Sequence edits in a nanobody against a Thalassiosirophycidae ACB domain-containing protein

Target sequence: MTVTAEQFEAVAKLVGDKDTPTARESTRGEKLRLYGLYKRATVPSTDMPARPGVFKIEARSKWDAWKAEDGLSVEEARQAYVDLAKELVGKPVEDALAS

Starting nanobody (binder), numbered sequentially along the chain: QVQLVESGGGLVQAGGSLRLSCAASGSISSWILMGWYRQAPGKQRELVAAIFGSGKILYADSVKGRFTISRDNAKNTVYLQMNSLKPGDTAVYYCNLLLVSRIDFDAYWGQGTQVTVSS

Here is the predicted structure of the unmutated complex.
Amino acid sequence: MTVTAEQFEAVAKLVGDKDTPTARESTRGEKLRLYGLYKRATVPSTDMPARPGVFKIEARSKWDAWKAEDGLSVEEARQAYVDLAKELVGKPVEDALAS
Amino acid sequence: QVQLVESGGGLVQAGGSLRLSCAASGSISSWILMGWYRQAPGKQRELVAAIFGSGKILYADSVKGRFTISRDNAKNTVYLQMNSLKPGDTAVYYCNLLLVSRIDFDAYWGQGTQVTVSS
């Protein structure tokens, strides 16, 4: 029924491996969402640092992508991540979920 | 892979102008920002100016009103127009590109171009 932590981590490894063949190319927005969903699913919100200062532009951009998913539970973030990964990657993700 | 090539640096008298260019090659459809940093000898690299994918622009306080950043989307190139140059602007200027990848953000840097402002 729900995606387990183990299934989520297996899917995330496939997504992060540049050698994993994909069914299609992801948009910038989809890449940002994957990053944010991963952070939401793996880092407790109590550990989220304060927003980096305006001149720390790389760190601030990462923080904003993470913060955008703050409304999801960990379980919802795992599911959303896997759903998007299935669409982008296809069979490798489907195979990882079936095992 | 992404490559960044800076050009336009050189030696200029105080009060003069220079225009830096940074051309990005490779797949860059996932831009978060492009910008310029500079590093003077013995100092840390500091942000000078950035253009975000949204079109928002940010300048360091030390260059506001003197420097203008712009982007040519068709050529994947950013420019830094530097006017009213001061000796304190002497530094190596680095182009920076921040992309988002599948699970992280990737920063790319050019080799740098020297700007020297003589008094």

All structures and statements about binding here come from computation, not from experiment.

Mutant 1 carries Y59V in CDR2 and D104W in CDR3. Predicted binding is much weaker than for the starting design, and no reliable pose emerges. Originally, Y59 grazes target F55, and D104 lies at the edge of target Y35 and K62. A bulky indole may suit the lysine's surroundings less well than a carboxylate, although the loss of Y59 could also matter.

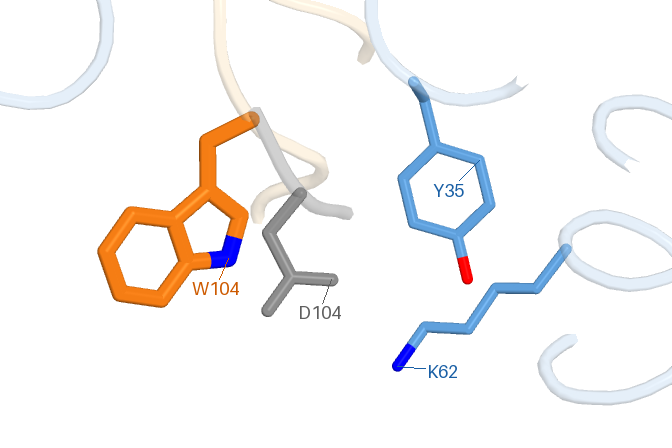
D104W overlaid on the earlier pose near target Y35 and K62, with the old side chain gray, the new one orange and target residues blue. The close-ups each come from a single predicted structure, whose polar contacts are dashed; the description keeps to bonds found in a majority of the models.

Mutant 2 makes the CDR3 edits I103L and F105Y. It too has much weaker predicted binding and cannot be placed with confidence. In the starting design, I103 rests against target V15 and G16, while F105 sits among target L32, Y35, S61 and K62. The added hydroxyl may be hard to accommodate there, but the altered branching at 103 is not tested separately.

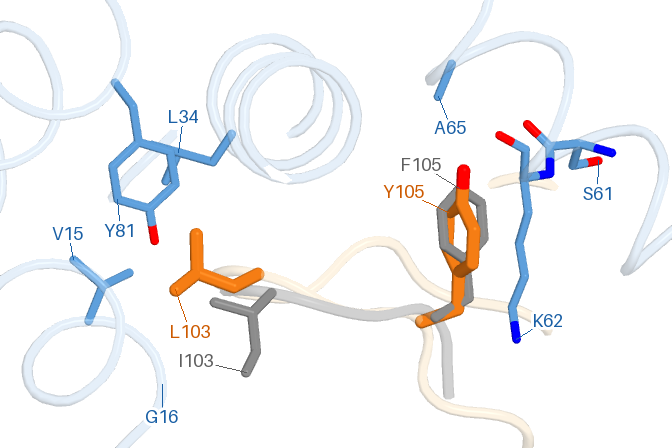
F105Y and I103L overlaid on the earlier pose, near target V15, G16, S61 and K62.

Mutant 3, with L98N and R102F in CDR3, binds far more weakly in the prediction and lacks a dependable pose. Before the edits, L98 contacts target E58, and R102 lies against target V15 while hydrogen-bonding to the backbone of V15, D17 and T20. Phenylalanine cannot make those bonds, and asparagine offers less nonpolar surface than leucine; which change matters is unresolved.

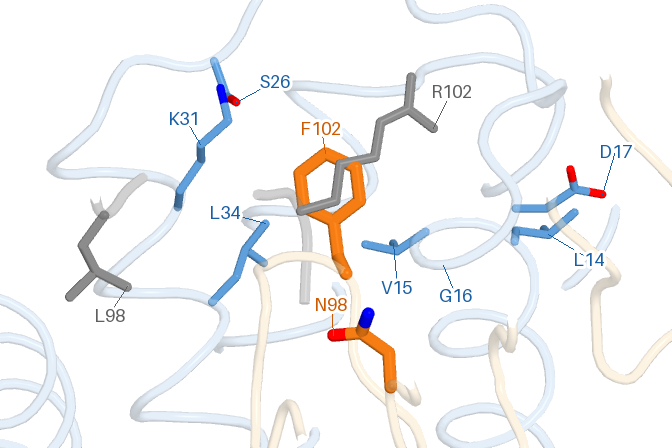
R102F and L98N, with target V15, D17, S26 and K31.

Mutant 4 introduces S29T in CDR1 and S101T in CDR3. Predicted binding is stronger, making this the best design so far. The contacts do not explain the gain: position 29 gives up its faint contact with target R28, position 101 still only brushes target K31, and binder R102 loses its hydrogen bond to the target T20 backbone. The β-branched threonines may influence loop shape. Both are carried forward.

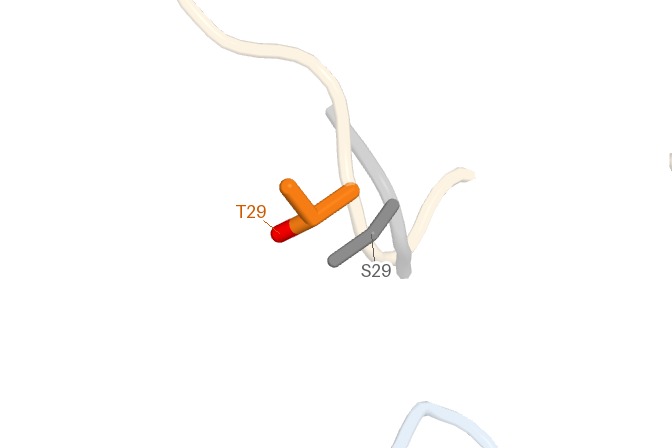
S29T, with no target residue close enough to be drawn.

Mutant 5 adds W31I in CDR1 and R102L in CDR3. Modelled binding becomes stronger again, and both edits enter the best design so far. I31 keeps the backbone hydrogen bond that W31 makes with target R28, so that bond does not need the indole. L102 trades the arginine's hydrogen bonds for light contacts with target V15, S26, K31, L34 and L88. Leucine may suit this largely aliphatic patch, though neither edit can be credited alone.

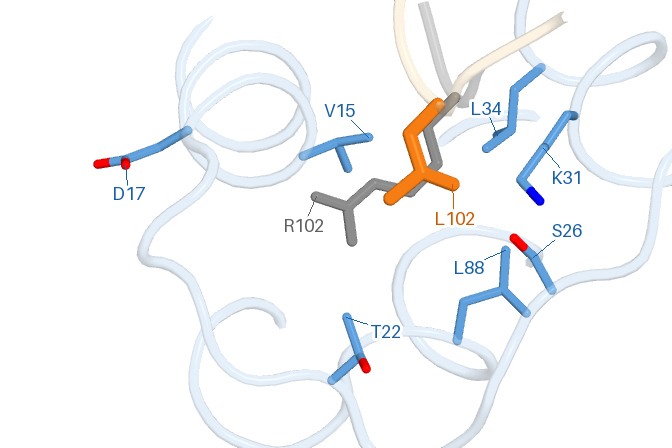
R102L among target V15, S26, K31, L34 and L88.

Mutant 6 pairs S30Y in CDR1 with F52I in CDR2. Against the best design so far, predicted binding is much weaker, and the placement is uncertain. S30 sits against target R28 and K31 and hydrogen-bonds to K31, an arrangement that a tyrosine ring is probably too large to preserve. F52I also removes the aromatic face that covers target I57.

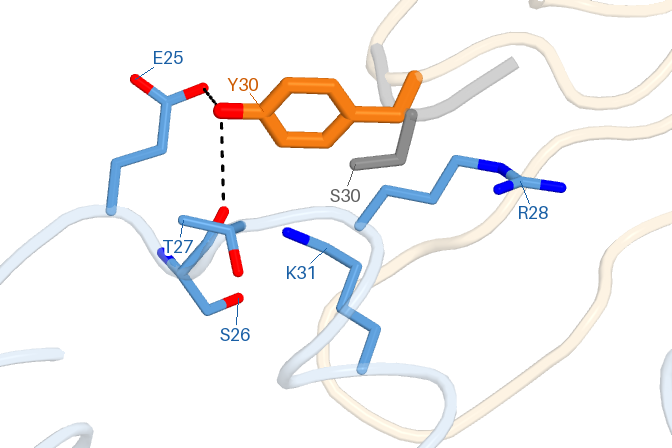
S30Y beside target T27, R28 and K31.

Mutant 7 has T101W and F105R, both in CDR3. The result is far weaker predicted binding, without a trustworthy pose. T101 only skims target K31, whereas F105 is surrounded by target L32, Y35, E58, S61 and K62. Arginine brings positive charge into a partly nonpolar site next to a lysine, which may be unfavorable despite the nearby glutamate. Tryptophan adds considerable bulk at 101.

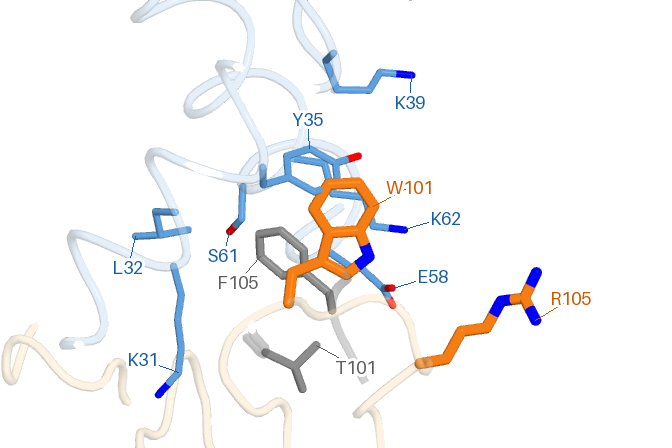
F105R and T101W overlaid on the earlier pose, near target K31, L32, Y35, E58 and K62.

Mutant 8 combines G53L in CDR2 with F105H in CDR3. Computed binding is much weaker, and no convincing complex forms. G53 is marginally in contact with target R28, and leucine there restricts the backbone. Histidine keeps a flat ring at 105 but is smaller and more polar than phenylalanine, plausibly a poorer partner for target L32 and Y35.

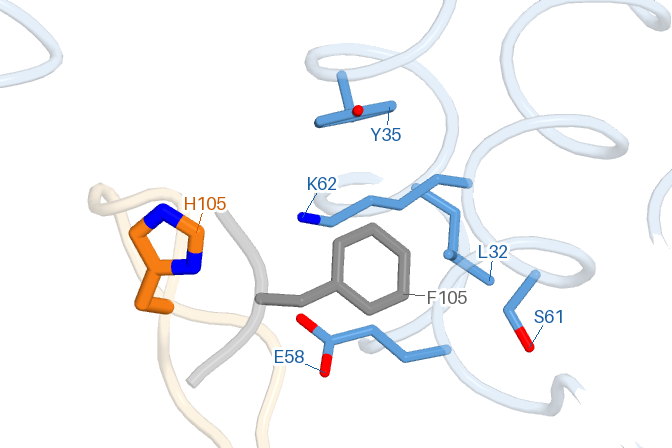
F105H overlaid on the earlier pose, among target L32, Y35, E58, S61 and K62.

Mutant 9 places tryptophans side by side in CDR3, through D104W and F105W. Predicted binding is far weaker, with an unresolved pose. In the best design so far, D104 forms a salt bridge with target K62, which tryptophan cannot make. The larger ring at 105 may also overfill the space between target L32, Y35 and K62.

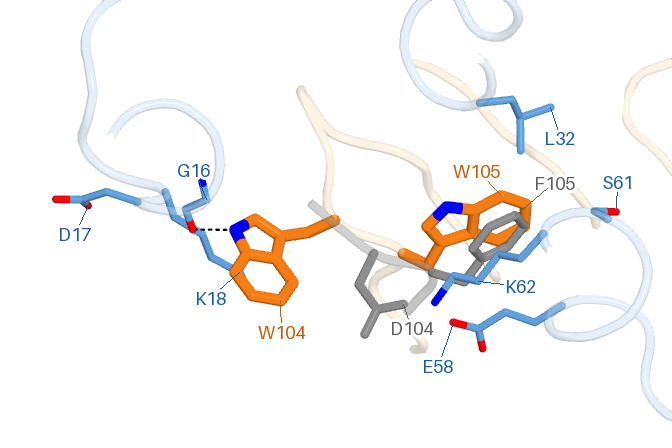
F105W and D104W, with target K18, L32, E58, S61 and K62.

Mutant 10 contains the CDR3 edits L102D and F105N. It is expected to bind much more weakly, and its position on the target is undetermined. Both edits replace hydrophobic side chains with short polar ones, at 102 beside target V15, L34 and L88, and at 105 beside target L32 and Y35. Shielding these polar groups from water would probably be costly.

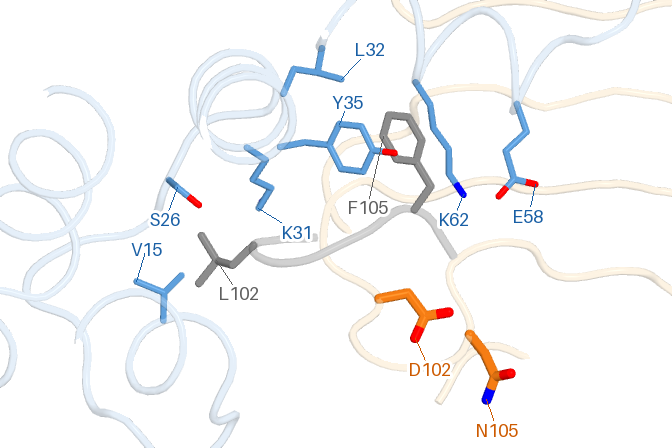
F105N and L102D overlaid on the earlier pose, near target V15, K31, L32 and Y35.

Mutant 11 tests I31V in CDR1 and L102I in CDR3. These give weaker predicted binding. V31 retains the backbone hydrogen bond to target R28. I102 presses more firmly on target V15 and L34, but loses the leucine's light contacts with S26, K31 and L88. A broader reach may be preferable at 102, or the methyl group removed at 31 may matter.

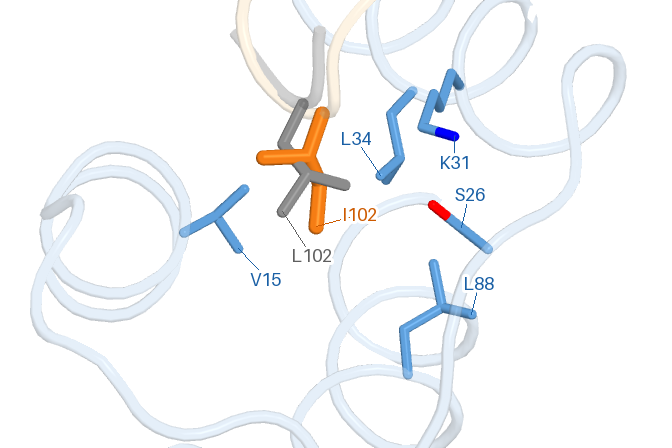
L102I, with target V15, S26, K31, L34 and L88.

Mutant 12 brings together S54Q in CDR2 and T101W in CDR3. Modelled binding turns much weaker, and the pose is unreliable. The original residues are peripheral, S54 just reaching target R28 and T101 just reaching target K31, so lost contacts explain little. As in mutant 7, tryptophan may crowd the interface or distort CDR3.

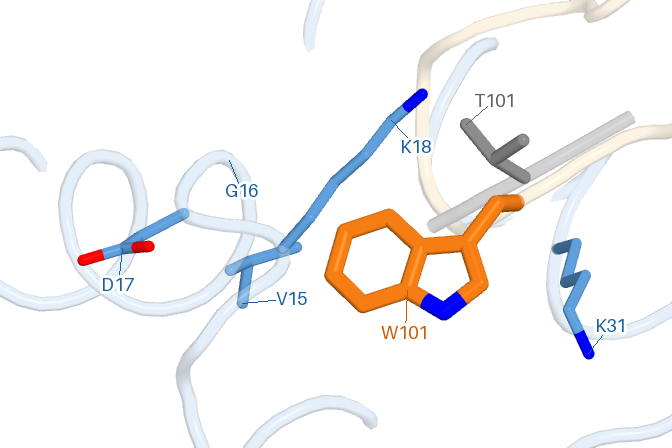
T101W near target V15, G16, D17, K18 and K31.

Mutant 13 carries T101D and D104E in CDR3. Far weaker binding is predicted, with no settled pose. Both acids might seem suited to their neighbors, since T101 lies near target K31 and D104 pairs with target K62. Opposite charge is apparently insufficient: the longer glutamate may misplace its carboxylate, or aspartate may disturb the loop.

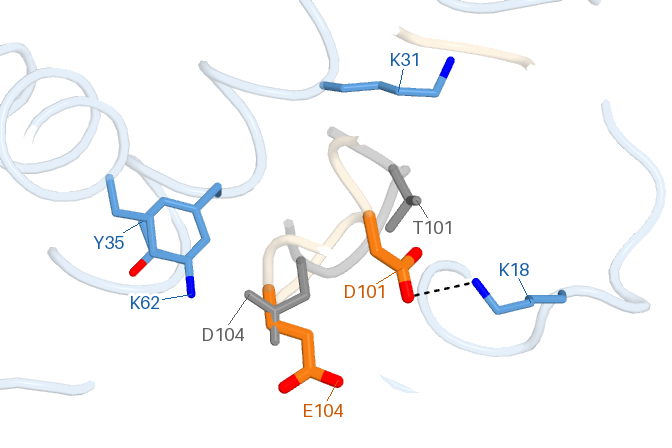
D104E and T101D, with target K18, K31, Y35 and K62.

Mutant 14 makes F52Y in CDR2 and T101M in CDR3. Predicted binding is much weaker. Y52 still lies against target I57, and M101 still grazes target K31, so the contacts do not account for the loss. An unsatisfied hydroxyl at 52 and a longer, more flexible side chain at 101 are both possible causes.

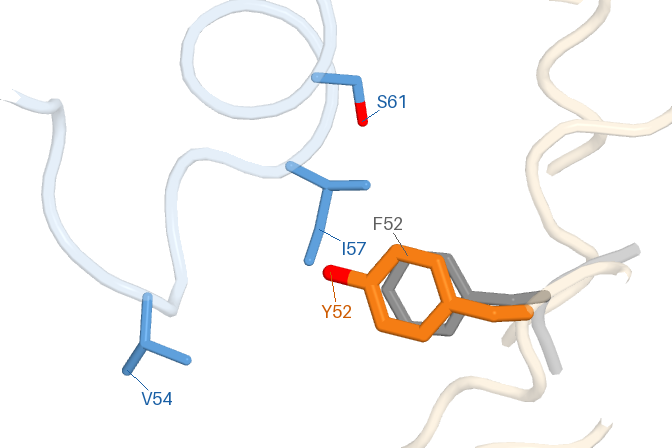
F52Y beside target V54, I57 and S61.

Mutant 15 introduces G53Y in CDR2 and I103R in CDR3. Binding is predicted to be stronger, and this becomes the best design so far, with both edits retained. Y53 rests on target R28, which glycine scarcely reaches; aromatic rings commonly pair well with arginine. R103 keeps the contact with target G16 and extends to K18, perhaps through its aliphatic stem. The gain comes despite the loss of the D104 salt bridge to target K62 and of a contact between binder V100 and target R28.

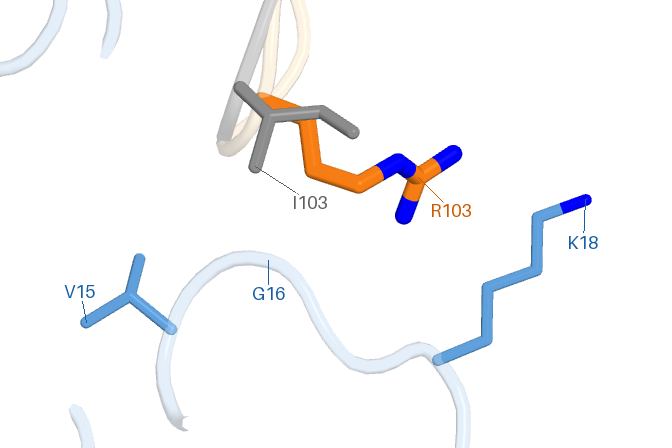
I103R alongside target V15, G16 and K18.

Mutant 16 pairs L58I in CDR2 with V100E in CDR3. Compared with the best design so far, computed binding is much weaker, and no pose is well supported. L58 covers target V54 and F55, and V100 nestles against target K31 and L32. Glutamate probably suits this nonpolar contact poorly, even beside a lysine, while isoleucine may fit the V54 and F55 surface differently.

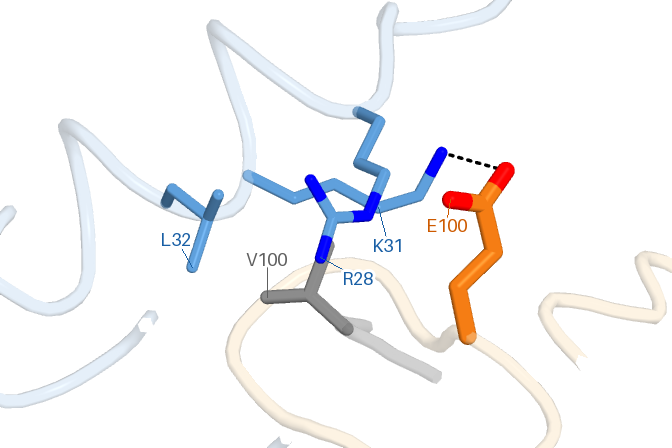
V100E near target R28, K31 and L32.

Mutant 17, with S30T in CDR1 and F105L in CDR3, shows weaker predicted binding. T30 preserves the contacts with target R28 and K31, including the hydrogen bond, and L105 still meets target L32, Y35, S61 and K62. With the partners unchanged, the cause is unclear, although leucine may fill the site less completely than phenylalanine.

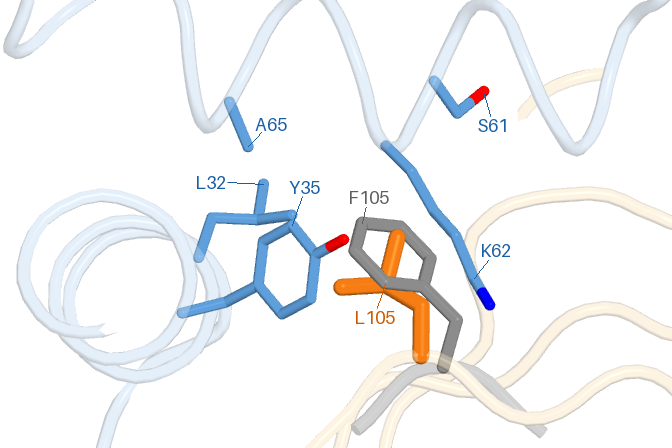
F105L among target L32, Y35, S61, K62 and A65.

Mutant 18 combines I32Y in CDR1 and F52M in CDR2. The prediction is for far weaker binding. Y32 stays against target L32 and gains a hydrogen bond to target S61, but loses the isoleucine's contact with target R28. M52 has no consistent partner, giving up the contact with target I57. The lost packing appears to outweigh both the new hydrogen bond and a restored salt bridge between binder D104 and target K62.

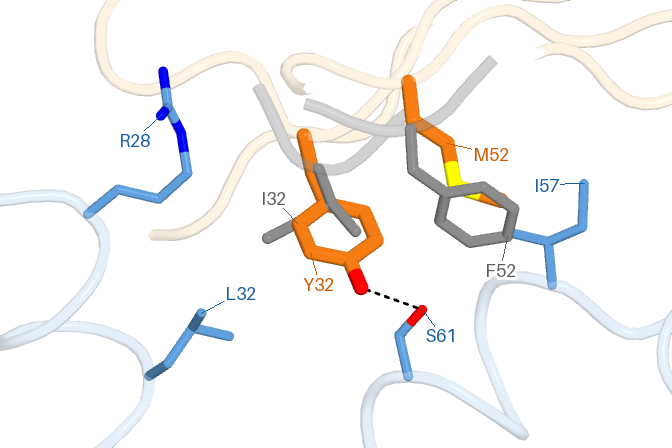
I32Y and F52M, with target R28, L32, I57 and S61.

Mutant 19 has L33M in CDR1 and Y53N in CDR2. Predicted binding is essentially unchanged, and the edits are not kept. M33 maintains the contact with target I57, and N53 the one with target R28. Binder V100 regains target R28, and the D104 salt bridge to target K62 returns. Position 53 thus seems not to require a ring, although these other changes may compensate.

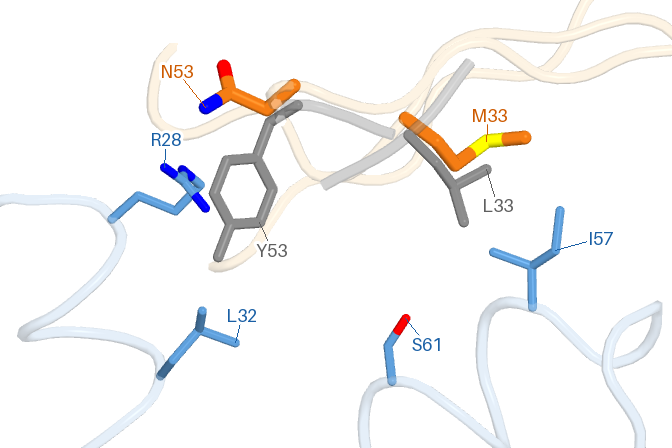
L33M and Y53N, with target R28, L32, I57 and S61.

The best design overall is mutant 15, which differs from the start by S29T, W31I, G53Y, S101T, R102L and I103R. Its predicted binding is much stronger than that of the starting design, and its interface is modelled with confidence.

Final sequence: QVQLVESGGGLVQAGGSLRLSCAASGSITSIILMGWYRQAPGKQRELVAAIFYSGKILYADSVKGRFTISRDNAKNTVYLQMNSLKPGDTAVYYCNLLLVTLRDFDAYWGQGTQVTVSS

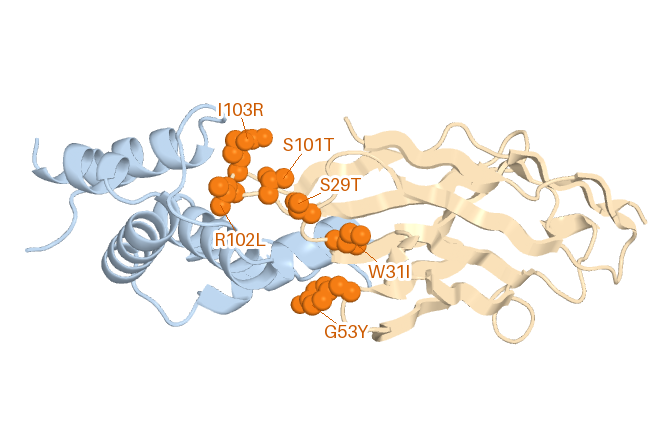
The final complex, with the target pale blue, the binder pale orange and the side chains that differ from the start as orange spheres.

Because the edits come in pairs, preferences at single positions remain inferences. The predictions favor a largely hydrophobic binding face. Binder F105 occupies the site formed by target L32, Y35, S61 and K62, and every mutant that replaces it has weaker predicted binding, the one with leucine by the least. Binder L33, F52 and the framework residues Y37 and L47 surround target I57, while L47 and L58 cover target F55. Phenylalanine is preferred at 52, and methionine appears tolerated at 33. Aliphatic binder residues I32, V100 and L98 meet target R28 and L32, K31 and L32, and E58, respectively.

Around target R28 and K31, the predictions favor a small hydrogen-bonding side chain at binder position 30, a backbone hydrogen bond from 31, and tyrosine or asparagine at 53. In CDR3, they favor threonine at 101, leucine at 102, and arginine at 103 reaching target G16 and K18. Aspartate remains the choice at 104, although its salt bridge appears dispensable. They disfavor polar or larger replacements for F105, bulky side chains at 30 and 101, and acids introduced at 100 to 102 merely because a target lysine is nearby.